# Nanobody substitutions against a single-stranded DNA-binding protein

A glutamate projecting from a helix formed the most distinctive feature of this site, offering a negative charge amid largely aromatic surroundings. The target was a single-stranded DNA-binding protein from Peptostreptococcaceae, and the binder was a nanobody. All structures and binding outcomes were computed, with no affinity measurements behind them.

Target sequence: MNNVCLVGRLTKDPEFKYIPKSGTPVATFTIAIDRDYVNKEGQKETDFIPVEVMGKSAEYCASYITKGRLVALKGEIRVDSYTDKKTEEKKDIYESSYKDGNVFRK

Starting nanobody: QVQLQESGGGLVQPGGSLRLSCAASGSITPPLSMGWYRQPPGKQREWVATIHINGRTYYADSVKGRFAISRDNAKNTVYLQMNDLKPEDTAVYYCNAFEGLEYSWGQGTQVTVSS

A model of the two together, with the target as the first chain:
């Protein structure tokens, strides 16, 4: 089982594209999630988690979700690998693949 | 439920132009996105272009620079201006709209580009 639940705020407006030929929409963004405790400087530390959304939910994201919006997500953790062009080293990116969620409004 | 009606298809010579229209009705709010797909003879339906309610446009690589999508939110209508048409643009063109978290599809309009 690969399942994650996240609540956080968008750091920027989503990037949006369509997969060629199929027209499947894809939205990508990063959410900021504060940790539950403060560090020794009295500041909360923040995790930045990349999120990929595909399909109908991506259409919604492109139209409604903007920087600073609070969202609740269900998804799975994915590990994507690439080669860094400068170092030619293989690098891993950990991201959440959206499966279900809500947009909170205030 | 959104209902879509395409128009503007027809026969045109290579290098010619056509403008497709698609009117959406039965919607309380403007669709979040409207777009065009096409199905060439004997091939799978493929994405052509999409325009979002915020005015952003997206194009398949094969039509960039030749096709222009636009919308009139007051009329709930999407347009596809097709310039420099080529025989490979021959297809049934389908309009779609995303509204109420669902996609709706039109019946299609035939575009034929032949010399």
């Amino acid at each position: 089982m690969n399942n994650v639940c996240l609540v956080g705020r968008l750091t920027k407006d989503p990037e949006f594209k369509y997969i060629p030929k199929s027209g499947t929409p894809v939205a990508t963004f990063t959410i900021a999630i504060d940790r539950d405790y403060v560090n020794k400087e009295g500041q909360k530390e923040t995790d930045f988690i990349p999120v990929e959304v595909m399909g109908k939910s991506a259409e919604y994201c492109a139209s409604y979700i903007t920087k600073g919006r609070l969202v609740a997500l269900k998804g799975e953790i994915r590990v994507d690998s690439y080669t860094d062009k400068k170092t030619e080293e293989k690098k891993d990116i950990y991201e959440s693949s959206y499966k279900d969620g809500n947009v909170f409004r205030k | 439920q959104v209902q879509l009606q395409e128009s503007g298809g027809g026969l045109v010579q290579p290098g010619g132009s056509l403008r497709l229209s698609c009117a959406a009705s039965g919607s309380i709010t403007p669709p979040l996105s409207m777009g065009w797909y096409r199905q060439p003879p004997g091939k799978q339906r493929e994405w052509v272009a999409t325009i979002h309610i915020n005015g952003r446009t997206y194009y398949a690589d094969s039509v960039k620079g030749r096709f222009a999508i636009s919308r009139d939110n007051a009329k709930n209508t999407v347009y596809l201006q097709m310039n420099d048409l080529k025989p490979e643009d021959t297809a049934v063109y389908y309009c779609n709209a995303f509204e109420g978290l669902e996609y709706s599809w039109g019946q299609g309009t035939q575009v034929t580009v032949s010399s």

Numbering runs sequentially along each chain and follows no antibody scheme. The glutamate, Glu59, shared the target's helical face with Lys56, Tyr60, Ala62, Ser63 and Tyr64. Nearby strands carried Glu15, Phe16, Tyr18 and Gly23, with Lys21 in a loop. Each round modified the parent, meaning the best design up to that point, and was compared with it.

## 1. His52→Val

With His52→Val in CDR2, predicted affinity decreased, and the parent was kept. The histidine had rested against target Phe16 and Ala62 and hydrogen-bonded to Glu59. The variant could not be placed reliably on the target, possibly because valine lacks both the ring's reach and its polar nitrogens.

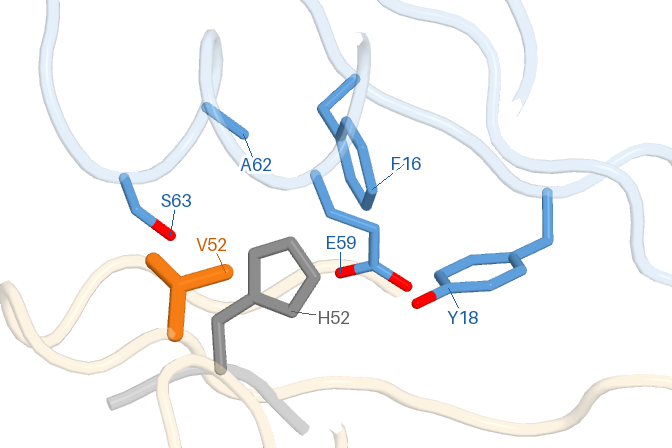
His52→Val near target Phe16, Tyr18, Glu59, Ala62 and Ser63, with the old side chain gray, the new one orange and target residues blue. These views use one predicted model apiece and draw its polar contacts as dashes; a bond that most other predictions lack is treated as absent in the text.

## 2. Leu32→Val

Leu32→Val in CDR1 was predicted to be neutral and was not adopted. Leucine had contacted target Ser63 and Tyr64, whereas valine lay against Tyr60 and Tyr64. Binder Ile53 also reached Tyr64, and Arg56 hydrogen-bonded to the backbone of target Ala62. These adjustments may have compensated for the shorter side chain.

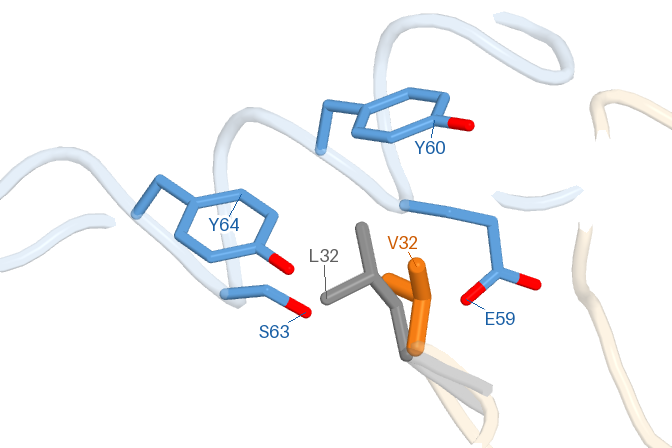
Leu32→Val beside target Glu59, Tyr60, Ser63 and Tyr64.

## 3. Ile53→Arg

Computed binding went up with Ile53→Arg in CDR2, and this variant became the parent. Isoleucine had made no persistent contact, but arginine hydrogen-bonded to target Tyr64, which its length and polar tip plausibly allowed. Framework Glu46 also gained a salt bridge to target Lys21.

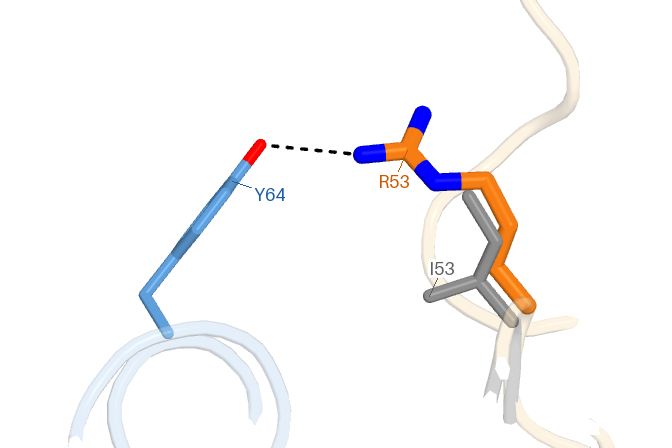
Ile53→Arg beside target Tyr64.

## 4. Leu32→Thr

Leu32→Thr in CDR1 was inferior by the score and was discarded. Threonine kept leucine's packing on target Tyr64 and added a backbone hydrogen bond to Ser63. Binder His52 gained contacts with target Ala62 and Ser63, and Tyr37 with Tyr18. However, framework Glu46 and Trp47 lost their hold on target Lys21, including the salt bridge and a bond between backbones, which may have outweighed the gains.

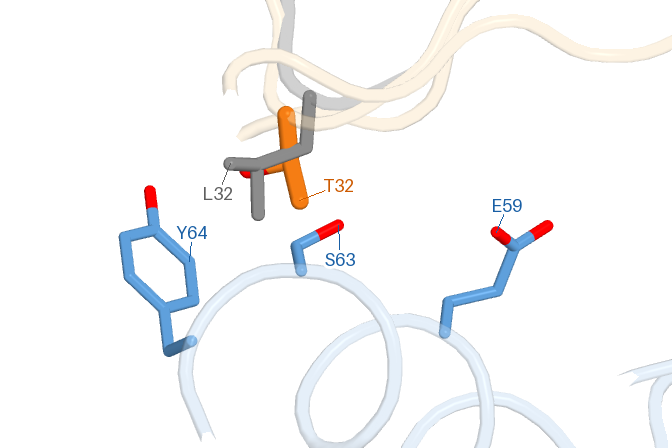
Leu32→Thr beside target Glu59, Ser63 and Tyr64.

## 5. Leu32→Tyr, Ser33→Glu, Thr50→Leu

Leu32→Tyr and Ser33→Glu in CDR1, with Thr50→Leu in CDR2, made the nanobody far less likely to bind, by the model. The parent stayed. The original residues had contacted target Tyr64, Glu59 and Tyr18, respectively, but the variant had no dependable pose. Replacing a hydrogen-bonding serine with an acid probably repelled Glu59, although either of the other enlarged side chains could have contributed.

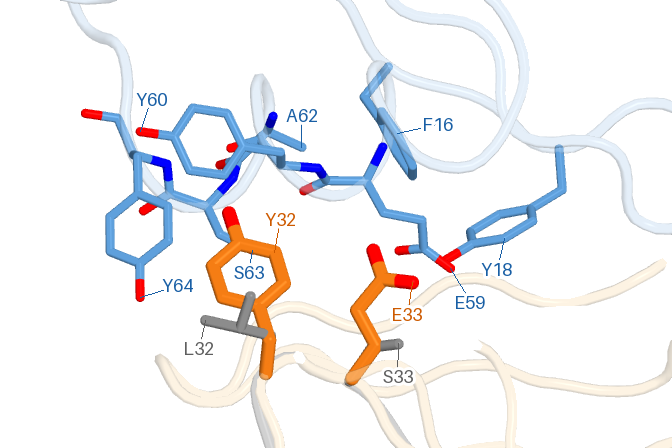
Ser33→Glu and Leu32→Tyr laid onto the parent's pose, near target Phe16, Tyr18, Glu59, Ser63 and Tyr64.

## 6. Thr50→Trp

Predicted affinity fell sharply with Thr50→Trp in CDR2, which was rejected. Threonine had sat against target Tyr18, and with tryptophan no convincing complex emerged. Because this substitution was made alone, it suggested that the space beside Tyr18 could not hold a bulky ring.

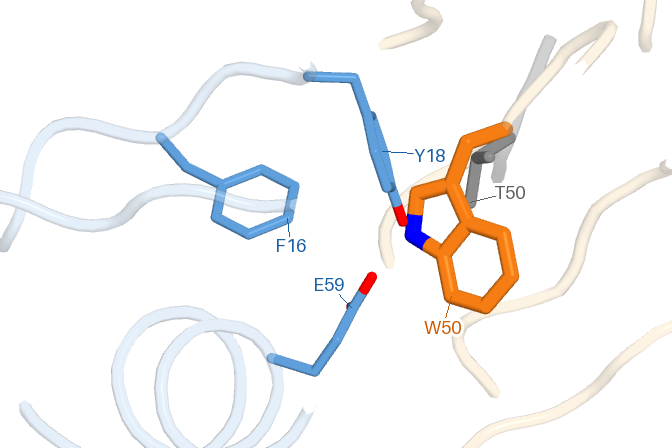
Thr50→Trp near target Phe16, Tyr18 and Glu59.

## 7. Thr50→Phe, Tyr58→Met, Glu102→Trp

Thr50→Phe and Tyr58→Met in CDR2, together with Glu102→Trp in CDR3, were predicted to be strongly deleterious and were dropped. In the parent, Thr50 touched target Tyr18, Tyr58 covered Phe16 and Tyr18, and Glu102 formed a salt bridge with Lys56. The variant's position was uncertain. Crowding at position 50 would agree with round 6, but the loss of an aromatic ring or a charge pair could also have mattered.

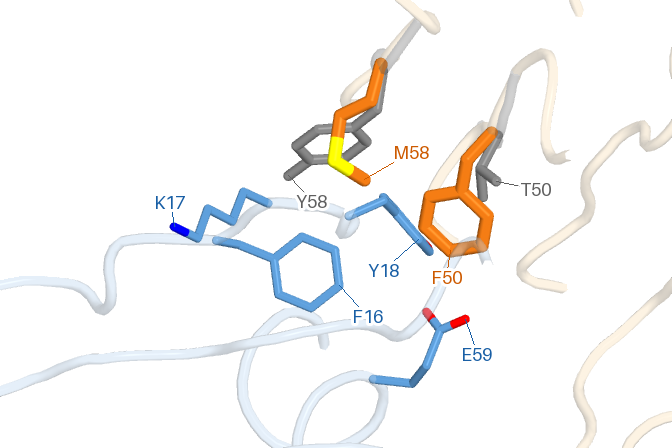
Tyr58→Met and Thr50→Phe laid onto the parent's pose, near target Phe16, Lys17, Tyr18 and Glu59.

## 8. Phe98→Asp, Leu101→Ile, Tyr103→Phe

Computed binding went down steeply when CDR3 received Phe98→Asp, Leu101→Ile and Tyr103→Phe, so the parent was retained. Phe98 and Tyr103 had lain along target Lys56 and Glu59, with Tyr103 hydrogen-bonding to the latter, while Leu101 only grazed Lys56 and Tyr60. No trustworthy pose remained. An added acid near Glu59 and the missing tyrosine hydroxyl were both plausible causes.

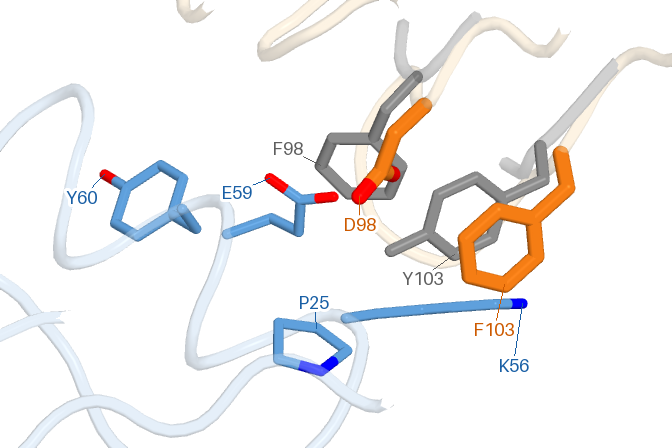
Tyr103→Phe and Phe98→Asp laid onto the parent's pose, near target Pro25, Lys56, Glu59 and Tyr60.

## 9. Ser33→Pro, Tyr58→Lys, Tyr103→Leu

A variant spanning all three CDRs, with Ser33→Pro, Tyr58→Lys and Tyr103→Leu, was far inferior by the score and was set aside. The substitutions removed the hydroxyls through which Ser33 and Tyr103 had bonded to target Glu59, along with the ring covering Phe16 and Tyr18. The model found no reliable arrangement, and the individual effects could not be separated.

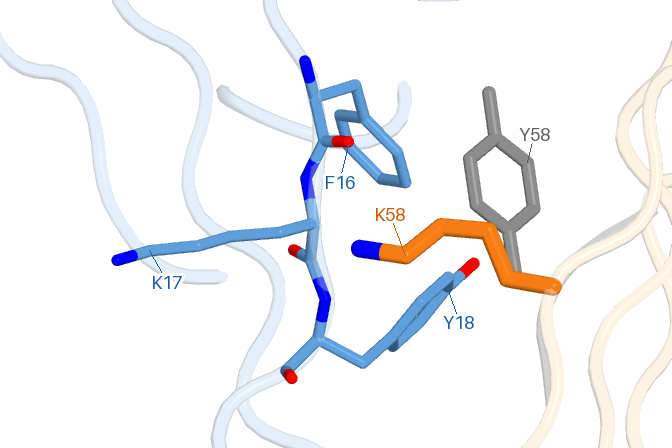
Tyr58→Lys laid onto the parent's pose, near target Phe16, Lys17 and Tyr18.

## 10. Leu101→Met

Leu101→Met in CDR3 increased predicted affinity and was carried forward. Where leucine had made only glancing contact, methionine packed against target Lys56 and Tyr60. Its flexible, unbranched chain probably fitted better along the lysine's hydrocarbon stem and the tyrosine ring. Binder Leu32 regained contact with target Ser63, while His52 lost its hydrogen bond to Glu59, suggesting that this bond was dispensable.

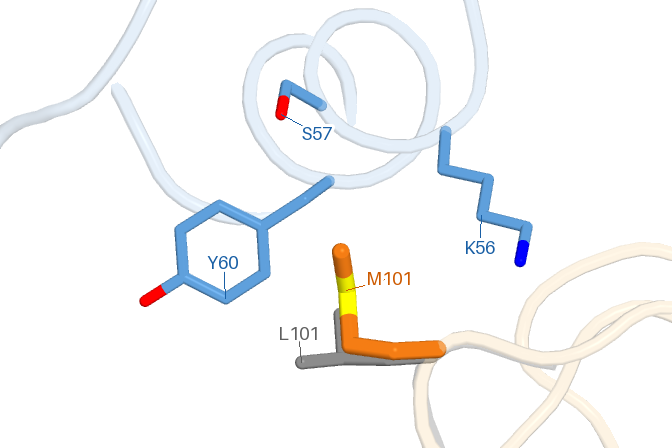
Leu101→Met beside target Lys56, Ser57 and Tyr60.

## 11. Thr29→Leu, Thr50→Ser, Tyr58→Phe

Combining Thr29→Leu in CDR1 with Thr50→Ser and Tyr58→Phe in CDR2 was predicted to be beneficial, giving a new parent. Position 29 had no steady contact before or after, Ser50 still touched target Tyr18, and Phe58 still covered Phe16 and Tyr18. These unchanged contacts did not explain the gain, although they suggested that position 58 could do without its hydroxyl.

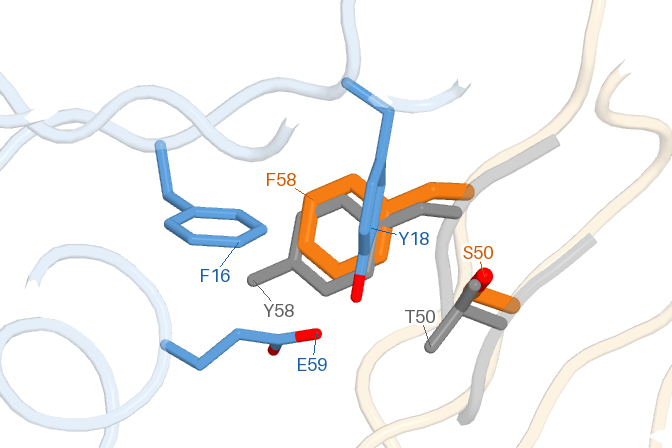
Tyr58→Phe and Thr50→Ser near target Phe16, Tyr18 and Glu59.

## 12. Leu32→Thr, Ser50→Thr, Gly100→Asn

With Leu32→Thr in CDR1, Ser50→Thr in CDR2 and Gly100→Asn in CDR3, the nanobody was more likely to bind, by the model, and replaced the parent. Thr32 gave up leucine's contact with target Tyr64 but hydrogen-bonded to Ser63 and still packed against it. Position 50 stayed on Tyr18, and position 100 remained without lasting contact.

Elsewhere, binder Ser33 gained packing on target Glu59 and His52 on Ala62, and the Arg53 bond to Tyr64, which had lapsed, returned. Framework Tyr37 lost a hydrogen bond to the backbone of target Gly23. Since Leu32→Thr alone had lowered computed binding in round 4, its effect apparently depended on the surrounding sequence, and no single substitution could be credited.

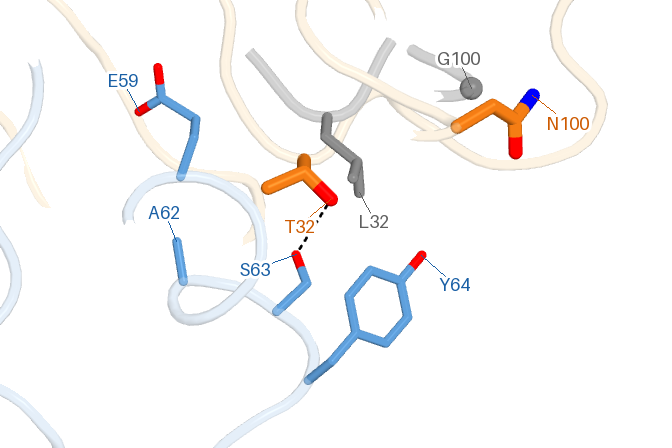
Leu32→Thr and Gly100→Asn with target Glu59, Ala62, Ser63 and Tyr64.

## 13. Ile28→Thr, Gly55→Leu, Thr57→Pro

Computed binding was essentially unchanged by Ile28→Thr in CDR1 plus Gly55→Leu and Thr57→Pro in CDR2, and the parent stood. None of these positions engaged the target consistently in either design, which probably accounted for the tolerance.

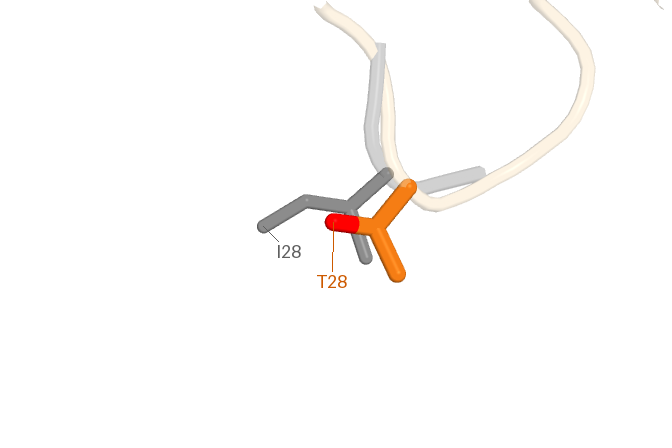
Ile28→Thr, with no target residue close enough to be drawn.

## 14. Thr32→Phe, Phe98→Asp, Tyr103→Lys

Thr32→Phe in CDR1, with Phe98→Asp and Tyr103→Lys in CDR3, caused a large decrease in predicted affinity and was not kept. Thr32 had bonded to target Ser63, Phe98 had spanned Lys56, Glu59 and Tyr60, and Tyr103 had packed on Lys56 and bonded to Glu59. The variant yielded no credible pose. Stripping both CDR3 rings from the helix was a likely cause, though added bulk at position 32 may have contributed.

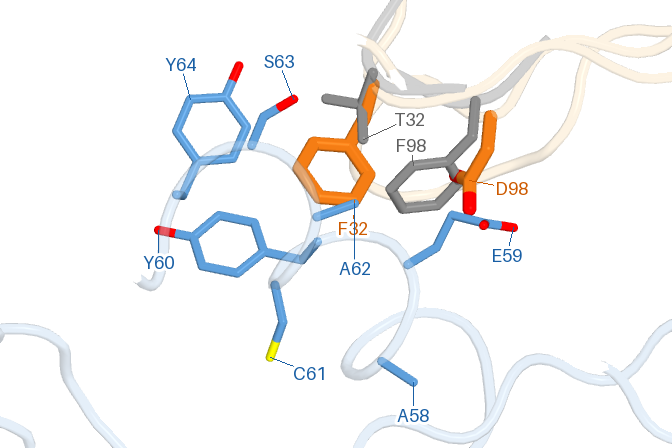
Thr32→Phe and Phe98→Asp laid onto the parent's pose, near target Glu59, Tyr60, Ser63 and Tyr64.

## 15. Thr32→Val, Ser33→Thr, Arg53→Leu

The set of Thr32→Val and Ser33→Thr in CDR1 and Arg53→Leu in CDR2 proved inferior by the score, leaving the parent in place. Thr33 preserved serine's contacts with target Glu59. Val32 still touched Ser63 but lost the hydrogen bond, and Leu53 lost the one to Tyr64. Binder Arg56, Phe98 and Glu99 also released target Glu15, Tyr60 and Tyr64, respectively. The thinner polar network plausibly explained the decline.

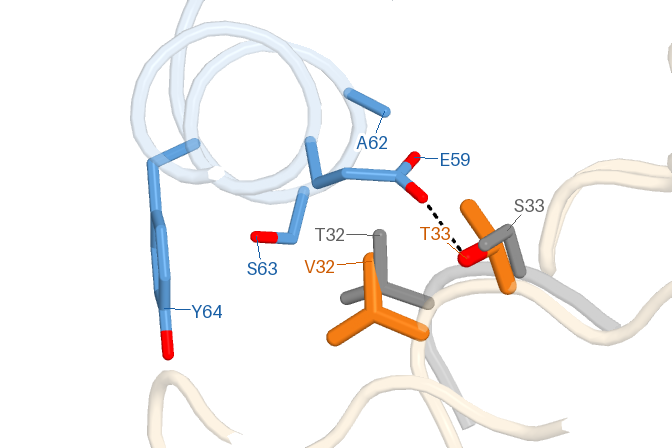
Thr32→Val and Ser33→Thr beside target Glu59, Ala62, Ser63 and Tyr64.

## 16. Arg56→Lys

Arg56→Lys in the binder's CDR2 was predicted to be neutral and was not retained. Arginine had formed a salt bridge with target Glu15, whereas lysine made no stable contact. That bridge therefore appeared to contribute little.

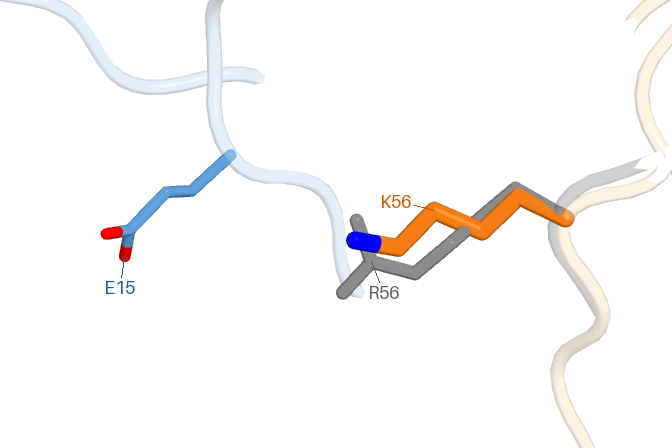
Binder Arg56→Lys near target Glu15.

## The resulting design and the target's preferences

The best design came from round 12 and was far superior to the start by the score, with a confidently modelled interface. It carried Thr29→Leu, Leu32→Thr, Ile53→Arg, Tyr58→Phe, Gly100→Asn and Leu101→Met, with position 50 back at threonine.

Final nanobody: QVQLQESGGGLVQPGGSLRLSCAASGSILPPTSMGWYRQPPGKQREWVATIHRNGRTFYADSVKGRFAISRDNAKNTVYLQMNDLKPEDTAVYYCNAFENMEYSWGQGTQVTVSS

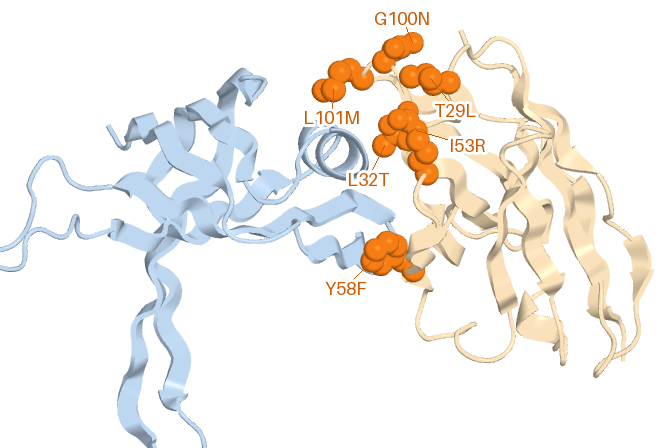
The whole final complex, with the target pale blue, the binder pale orange and side chains that differ from the start as orange spheres.

On the target's helical face, the predictions favored hydroxyl donors to Glu59 from binder Ser33 and Tyr103, and packing around Lys56 and Tyr60 from Phe98 and Met101. They also favored a long polar residue, Arg53, reaching target Tyr64. Binder position 32 accommodated leucine, valine or threonine, depending on context. The methionine and arginine had the clearest support, since each raised predicted affinity alone.

Against target Phe16 and Tyr18, the predictions favored histidine at binder position 52, an aromatic ring at 58 and a small serine or threonine at 50. Framework Glu46 and Trp47 completed the modelled interface at target Lys21.

The predictions argued most directly against tryptophan at binder position 50 and valine at 52. Acids facing Glu59, large rings at position 32 and removal of the rings at 58, 98 or 103 also accompanied steep losses in computed binding, though these were tested only in combination.